# Mutations at the interface between a nanobody and a diatom A/B barrel protein

The target is a stress-response A/B barrel domain-containing protein from diatoms (Bacillariophyta). Its site is formed largely by loops, with contributions from a helix and from strands.

Target sequence: MKVILAMAFVKHIVMFRLKEESKTSDFETVYKALQDLPKEIPQIKKFELGKDMLLPAGQNHPAGPNRQVAWVLGFESVADYEAYDQSPVHKAFLSDILLPRIEPGSRSAIQYEVDEL

The binder is a nanobody of 126 residues, numbered sequentially along the chain rather than by an antibody scheme.

Starting sequence: QVQLVESGGGLVQAGGSLRLSCAASGRSIRDLVMGWFRQAQGKEREFVATISWFFGRTYYTNSVKGRFTISRDDATNTVYLQMNSLKPEDTAIYYCAARPAFKRGRITDPKDYDYWGQGTQVTVSS

Predicted structure:
């Protein structure tokens, strides 16, 4: 009996808020850097980036407030996700751009398996 | 640290128009969510309209959709409320309000706004 290994694609979703005192220029800096990361990190095979619509409905949910940015990445394997995670480009983005501007404790993230990207 | 000064209120006959202005100082309206609220005699302050540079959206309470238009002029740091087809039930004190763009909260809730003008009276006669 042969063991068949299925290639497991990985989705990585991140949502966060900026600090409450942020200016629009702070958001533009973070958003532009996020738009550019896939150009520098070849393991990213799918990419979606969005900002909250600030709809009248849904902003004051009893389970917690909305986030402001959603960032969805697709990888061909766990190893590719890990290479992205350890990339010097990704680490520089975190230290120089994101961490100075993100609202502490506002990051939510998940990695999960999918059959296709 | 943000000051808001409304103008343009007054008395108008039903079916008429008024344009309210809100001049902001202390911070760029680019970094704020700006809104108009109103308070009729004996009622609570209610949401009318909001505009945000960053989120690129305008929202209106249902009773004013199609009649009122919120707009902004970044060069003068000013927000406007164009009120057309005015009705007696639009009679109220109109308040300009602002909050930091990235502060959490509901855009329709007065408690989520940090800065307020002194208000301008709009009276619509039958």
């Amino acid at each position: 009996m042969k063991v068949i290994l299925a290639m497991a694609f990985v989705k990585h979703i991140v949502m966060f808020r900026l600090k409450e005192e942020s200016k629009t220029s702070d958001f533009e800096t973070v958003y532009k850097a996020l738009q550019d990361l896939p150009k520098e990190i070849p393991q990213i095979k799918k990419f979606e980036l969005g900002k909250d619509m600030l709809l009248p409905a849904g902003q004051n949910h009893p389970a917690g407030p909305n986030r402001q940015v959603a960032w969805v990445l697709g990888f061909e394997s766990v190893a590719d996700y890990e290479a992205y995670d350890q990339s010097p480009v990704h680490k520089a983005f975190l230290s120089d751009i994101l961490l100075p501007r993100i609202e502490p404790g506002s990051r939510s993230a998940i990695q999960y398996e999918v059959d296709e990207l | 640290q943000v000051q808001l000064v409304e103008s343009g209120g007054g008395l108008v006959q039903a079916g008429g128009s008024l344009r309210l202005s809100c001049a902001a100082s202390g911070r760029s309206i680019r970094d704020l969510v700006m809104g108009w609220f109103r308070q009729a005699q004996g009622k609570e302050r209610e949401f009318v309209a909001t505009i945000s540079w960053f989120f690129g959206r305008t929202y209106y309470t249902n009773s004013v959709k199609g009649r009122f238009t919120i707009s902004r002029d970044d060069a003068t740091n000013t927000v406007y409320l164009q009120m057309n087809s005015l009705k007696p039930e639009d009679t109220a004190i109109y308040y300009c309000a602002a909050r930091p763009a990235f502060k959490r909260g509901r855009i329709t809730d007065p408690k989520d706004y940090d800065y307020w003008g002194q208000g301008t009276q709009v009276t619509v006669s039958s």

All complexes here are modelled, and the binding outcomes drawn from them are predictions, not measurements. Each design mutates the best sequence so far, called the baseline, and is compared with it. Because mutations arrive together, their separate effects can only be inferred.

## Tyr59 to Phe and Gly105 to Ile

Tyr59 in CDR2 hydrogen-bonds to the backbone of target Met53 and lies against target Leu54, Leu55 and Pro56. Gly105 in CDR3 grazes target Gln59.

In this variant, the predicted bond with the target is far weaker than in the baseline, and no reliable binding arrangement emerges. Phenylalanine lacks the hydroxyl that probably makes the hydrogen bond, while isoleucine may restrict a loop that needs glycine's flexibility.

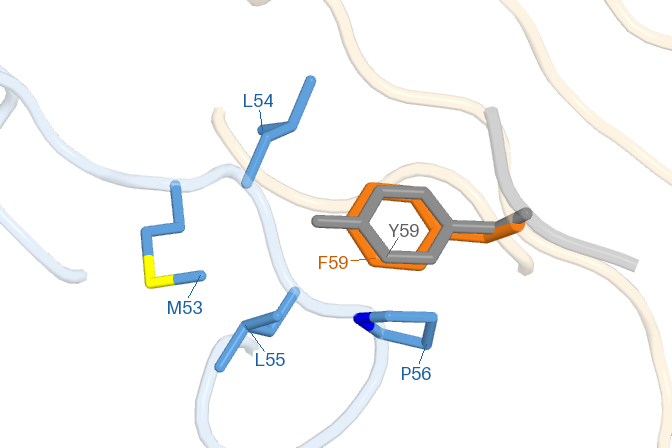
Tyr59 to Phe beside target Met53, Leu54, Leu55 and Pro56, with the old side chain gray, the new one orange and target residues blue. Throughout, dashed lines are the polar contacts of just the one model drawn; the discussion ignores those that don't recur across predictions.

## Phe55 to Arg, Arg104 to Gly and Ile107 to Ser

Phe55 in CDR2 rests on target Leu54. In CDR3, Arg104 meets target Pro65, and Ile107 covers target Leu54 and Pro56.

The predicted strength of binding shrinks sharply, leaving the nanobody's placement uncertain. Two greasy neighbours of target Leu54 become charged or polar, which plausibly suits this hydrophobic patch poorly.

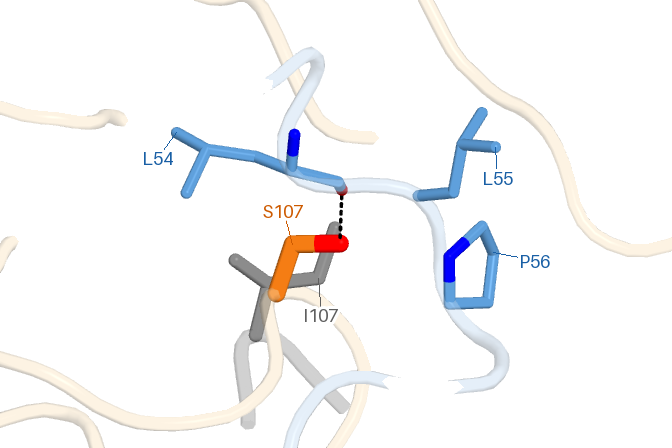
Ile107 to Ser beside target Leu54, Leu55 and Pro56.

## Asp31 to Val and Phe54 to Asn

Asp31 in CDR1 touches target Lys23 and hydrogen-bonds to both the backbone and side chain of target Thr24. Phe54 in CDR2 lies against target Phe27 and Lys51, bonding to the latter through a backbone hydrogen bond.

Predicted binding deteriorates greatly, and the complex cannot be modelled with confidence. Valine's side chain cannot accept hydrogen bonds, and asparagine offers little nonpolar surface, so either could be responsible.

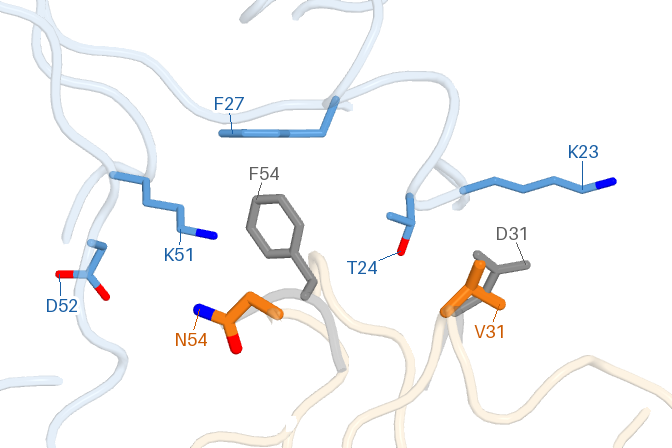
Phe54 to Asn and Asp31 to Val, laid onto the baseline's pose, with target Lys23, Thr24, Phe27 and Lys51.

## Phe55 to Val, Ala101 to Thr and Thr108 to Asn

Phe55 contacts target Leu54. In CDR3, Ala101 has no consistent partner, and Thr108 only brushes target Pro56.

The binder bearing these mutations is predicted to stick better than the baseline, and replaces it. Val55 touches target Met53 as well as Leu54, Asn108 settles against target Pro56, and Thr101 skims target Gln68. Binder Trp53 gains target Phe27 and Glu28, and binder Phe54 gains target Leu54, although binder Phe102 loses target Thr24. The smaller hydrophobic valine may let CDR2 seat more closely.

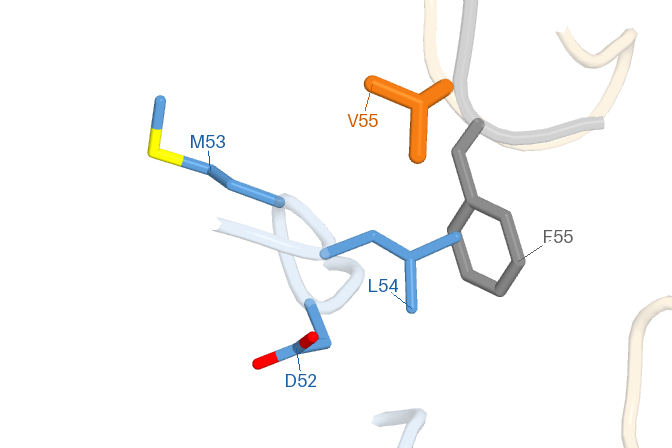
Phe55 to Val beside target Asp52, Met53 and Leu54.

## Arg30 to Lys and Val33 to Ile

Both positions lie in CDR1. Arg30 makes a backbone hydrogen bond to target Thr24 and, in the current baseline, a salt bridge with target Glu28. Val33 just reaches target Leu54.

With these mutations in place, predicted binding is stronger, and both are carried forward. Lys30 keeps the hydrogen bond but not the salt bridge, and binder Phe54 loses a contact with target Gln68. Ile33, one carbon larger, now sits against target Leu54, and this added hydrophobic cover may outweigh the losses.

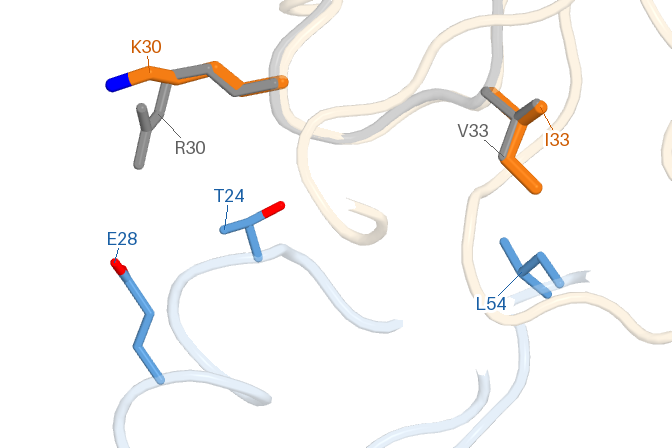
Arg30 to Lys and Val33 to Ile with target Thr24, Glu28 and Leu54.

## Phe102 to Leu and Arg104 to Gly

Phe102 in CDR3 nestles among target Leu18, Glu20, Ser22, Phe27 and Gln68, with backbone hydrogen bonds to target Arg17 and Gln68. Arg104 touches target Pro65 and forms a salt bridge with target Glu20, but lies near the like-charged target Arg17.

The modelled bond with the target is much weaker than in the baseline. Leu102 retains everything except the Glu20 contact, whereas Gly104 loses the salt bridge and scarcely reaches Pro65. Binder Arg106 also leaves target Asn60. Poorer filling by leucine and a looser loop could both contribute.

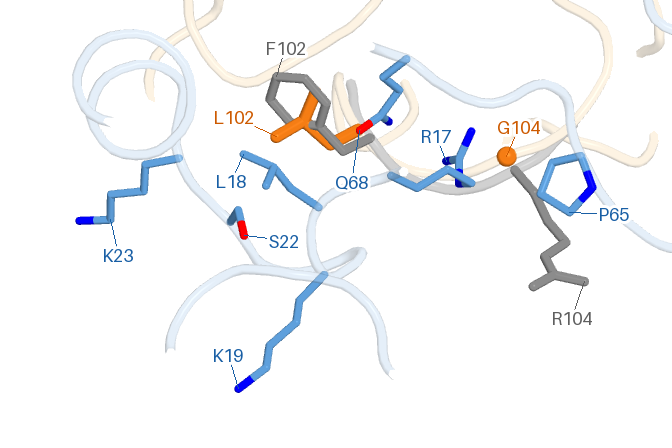
Phe102 to Leu and Arg104 to Gly with target Arg17, Leu18, Ser22, Pro65 and Gln68.

## Asp31 to Gly, Val55 to Glu and Lys103 to Gly

Asp31 engages target Lys23 and Thr24, Val55 covers target Met53 and Leu54, and Lys103 in CDR3 lies along target Glu20.

The computed strength of binding falls steeply, with no trustworthy arrangement of the two proteins. The glycines remove two contacting side chains, and glutamate brings charge to a nonpolar surface. Any of these might explain the fall.

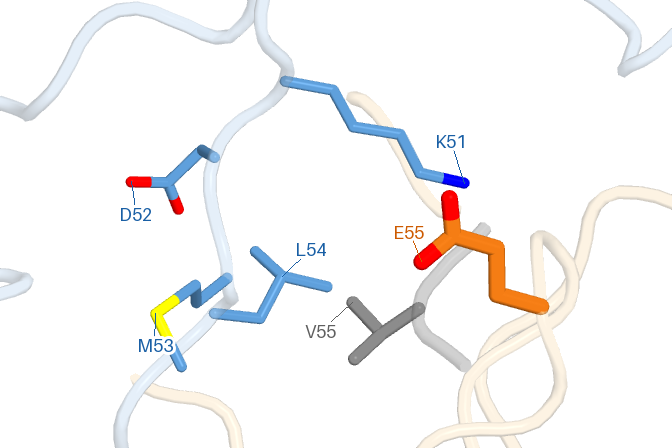
Val55 to Glu, laid onto the baseline's pose, with target Lys51, Asp52, Met53 and Leu54.

## Arg27 to Lys, Trp53 to Ser and Tyr59 to Asn

Arg27 in CDR1 forms a salt bridge with target Glu21. Trp53 in CDR2 spans Thr24, Phe27 and Glu28 of the target helix, and Tyr59 lies along the target loop from Met53 to Pro56.

Predicted binding deteriorates relative to the baseline. Lys27 finds no lasting partner, Ser53 only grazes target Thr24, and Asn59 keeps target Pro56 alone. Binder Arg57 also loses target Met53. The small polar replacements seem unable to cover what the two aromatic side chains did.

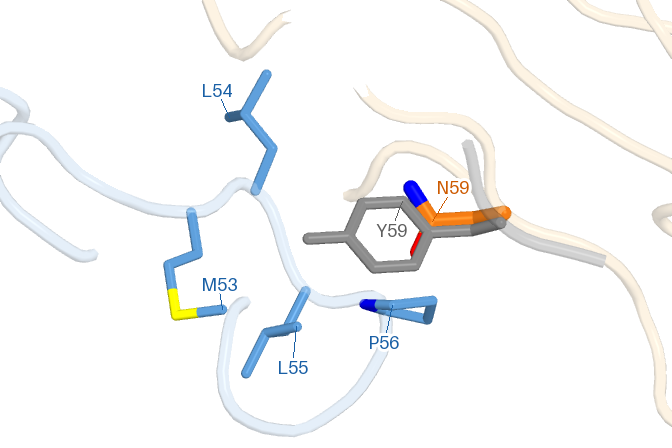
Tyr59 to Asn beside target Met53, Leu54, Leu55 and Pro56.

## Trp53 to Glu and Pro100 to Asn

Trp53 rests on the target helix, while Pro100 in CDR3 lightly touches target Glu20 and Glu21.

This binder is expected to stick less well than the baseline. Asn100 remains as peripheral as the proline, but Glu53 gives up the helix contacts and sits near target Glu28. Binder Ile33 and Lys103 also lose their partners. Lost aromatic surface, compounded by charge repulsion, is a likely cause.

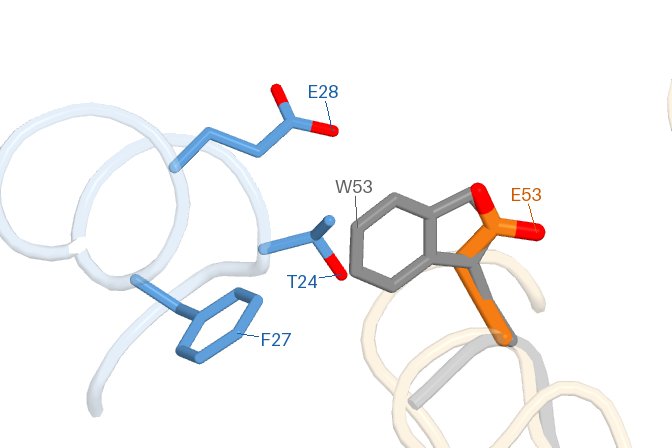
Trp53 to Glu beside target Thr24, Phe27 and Glu28.

## Trp53 to Ser and Phe102 to Val

Trp53 and Phe102 both touch target Phe27, the first along the helix and the second from among target Leu18, Glu20, Ser22 and Gln68.

With both mutations in place, predicted binding is far weaker, and no dependable complex results. Ser53 appeared earlier with a milder loss, which points tentatively to Val102 being too short, although the other mutations differ.

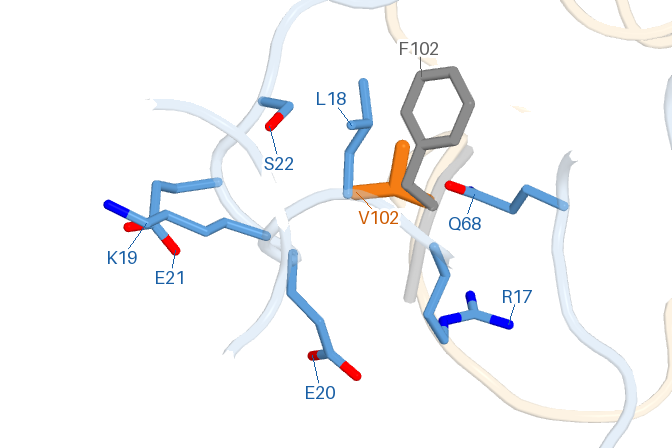
Phe102 to Val with target Arg17, Leu18, Glu20, Ser22 and Gln68.

## Gly105 to His and Ile107 to Met

Gly105 makes glancing contact with target Gln59, and Ile107 lies over target Leu54 and Pro56.

The predicted bond with the target is considerably weaker than in the baseline. His105 makes no persistent contact, and Met107 keeps target Leu54 but trades Pro56 for Gln59. These modest shifts do not explain so large a loss. As with Ile105, replacing the glycine may strain CDR3.

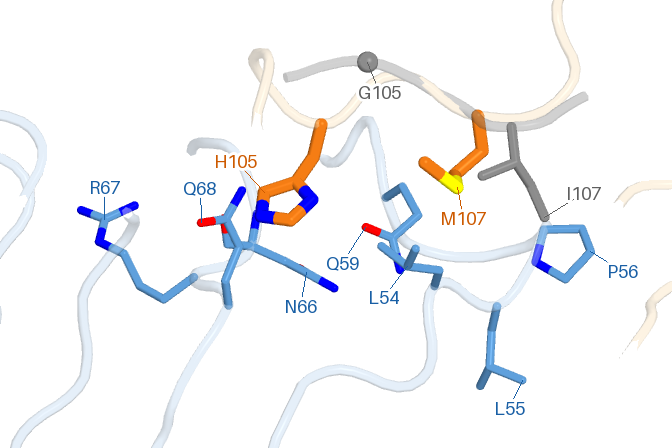
Ile107 to Met and Gly105 to His with target Leu54, Leu55, Pro56 and Gln59.

## Gly56 to Asp and Arg104 to Lys

Gly56 in CDR2 has no regular contact with the target. Arg104 touches target Pro65 and lies near both the attracting Glu20 and the repelling Arg17 of the target.

The predicted strength of binding grows, and this design becomes the baseline. Lys104 keeps Pro65 but has neither charge interaction, and binder Asn108 regains contact with target Pro56. Relief of repulsion may be worth more than the salt bridge. Asp56 touches nothing consistently, though an indirect effect remains possible.

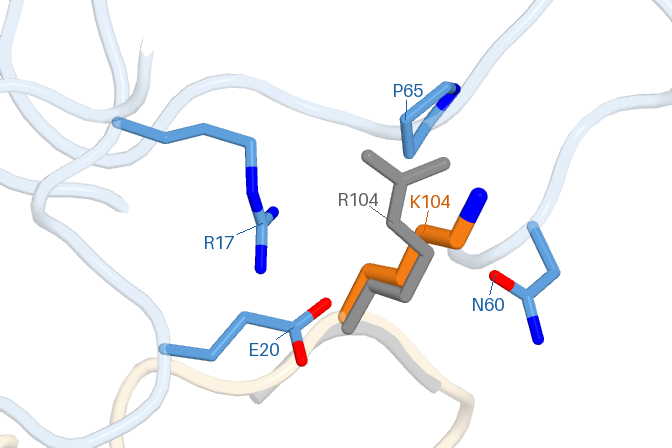
Arg104 to Lys with target Arg17, Glu20, Asn60 and Pro65.

## Phe54 to Ile, Phe102 to Tyr and Lys104 to Arg

Phe54 now contacts target Phe27, Lys51, Asp52 and Leu54. Phe102 sits among target Leu18, Ser22, Phe27 and Gln68, and Lys104 meets target Pro65.

Modelled binding deteriorates markedly against the baseline. Ile54 loses target Asp52 and Leu54, Tyr102 adds target Glu20, and Arg104 keeps Pro65. Binder Ile33, Trp53 and Asn108 each shed a contact. Isoleucine may be a poor substitute for a flat ring, or tyrosine's hydroxyl may fit badly. Arginine, present in earlier baselines, is unlikely to explain the whole loss.

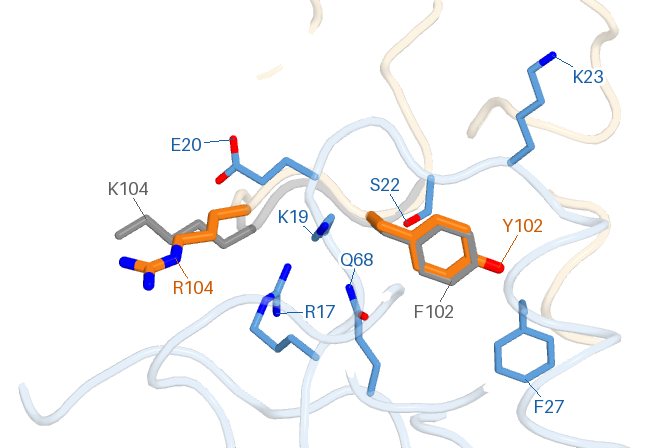
Phe102 to Tyr and Lys104 to Arg with target Arg17, Glu20, Ser22, Phe27 and Gln68.

## Asp31 to Asn and Phe54 to Glu

Asp31 hydrogen-bonds to target Thr24 beside Lys23, while Phe54 links target Phe27 with the stretch from Lys51 to Leu54.

This binder is predicted to stick far worse than the baseline. Asn31 preserves the aspartate's contacts, though not its charge. Glu54 gains a salt bridge with target Lys51 but loses its backbone hydrogen bond and its other partners, and binder Ile33 and Val55 both leave target Leu54. The ion pair apparently cannot replace this hydrophobic cluster.

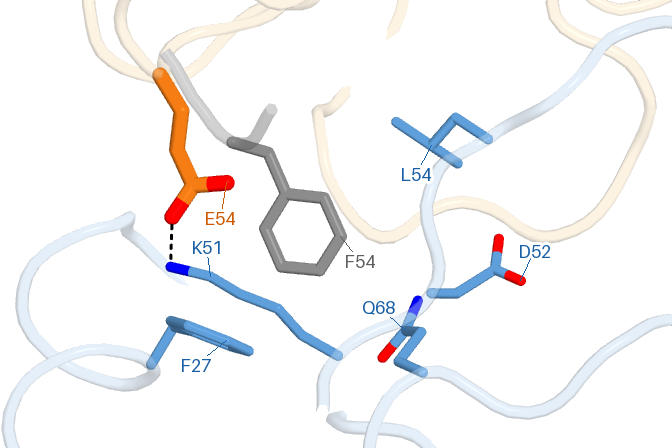
Phe54 to Glu with target Phe27, Lys51, Asp52 and Leu54.

## Arg99 to Met and Lys104 to Tyr

Arg99 in CDR3 makes no stable contact with the target, and Lys104 rests on target Pro65.

With these mutations in place, predicted binding is weaker than for the baseline. Met99 stays clear of the target, while Tyr104 touches target Arg17, Asn60 and Pro65 and hydrogen-bonds to Asn60. These added contacts do not account for the decline. Arg99 may support the shape of CDR3, or the lost positive charges may matter near the target's glutamates.

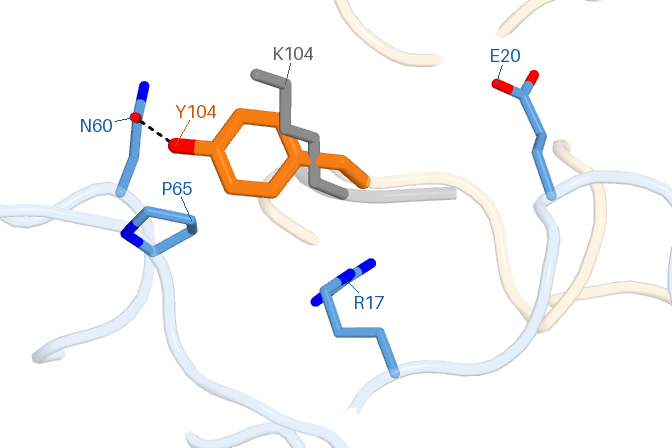
Lys104 to Tyr with target Arg17, Glu20, Asn60 and Pro65.

## The resulting nanobody

The best design is the one that introduces Gly56 to Asp and Arg104 to Lys. It inherits Arg30 to Lys, Val33 to Ile, Phe55 to Val, Ala101 to Thr and Thr108 to Asn. Its interface is modelled with confidence, and its predicted binding is far stronger than that of the starting nanobody.

Final sequence: QVQLVESGGGLVQAGGSLRLSCAASGRSIKDLIMGWFRQAQGKEREFVATISWFVDRTYYTNSVKGRFTISRDDATNTVYLQMNSLKPEDTAIYYCAARPTFKKGRINDPKDYDYWGQGTQVTVSS

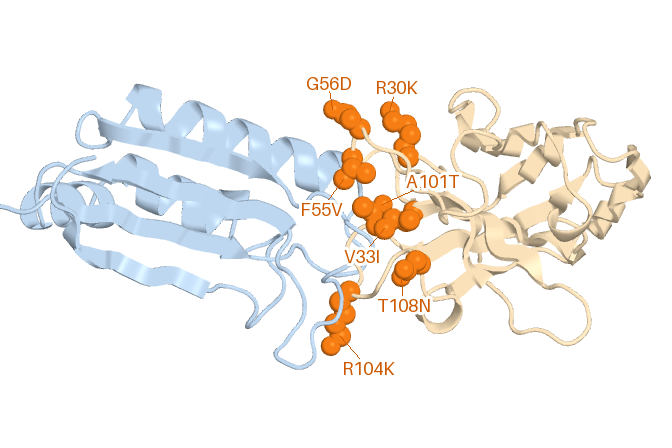
The whole final complex, with the target pale blue, the binder pale orange and side chains that differ from the start as orange spheres.

## What the target asks of a binder

The predictions favor aromatic side chains around target Phe27, supplied by binder Trp53, Phe54 and Phe102, and Tyr59 along the target loop from Met53 to Pro56. Every design replacing one of these fares worse, although always alongside other mutations. Around target Leu54, they favor compact hydrophobic residues such as binder Ile33, Val55 and Ile107.

At the polar edges, the favored binder keeps Asp31 against target Thr24, Arg27 beside target Glu21 and Lys103 beside target Glu20. It presents Lys104 to target Pro65 and retains the flexible Gly105.

The predictions argue against shrinking the aromatic residues, placing charge on the hydrophobic patch or putting an acid beside target Glu28. An extra salt bridge or hydrogen bond is no guarantee of improvement, and is best avoided when it costs close nonpolar contact.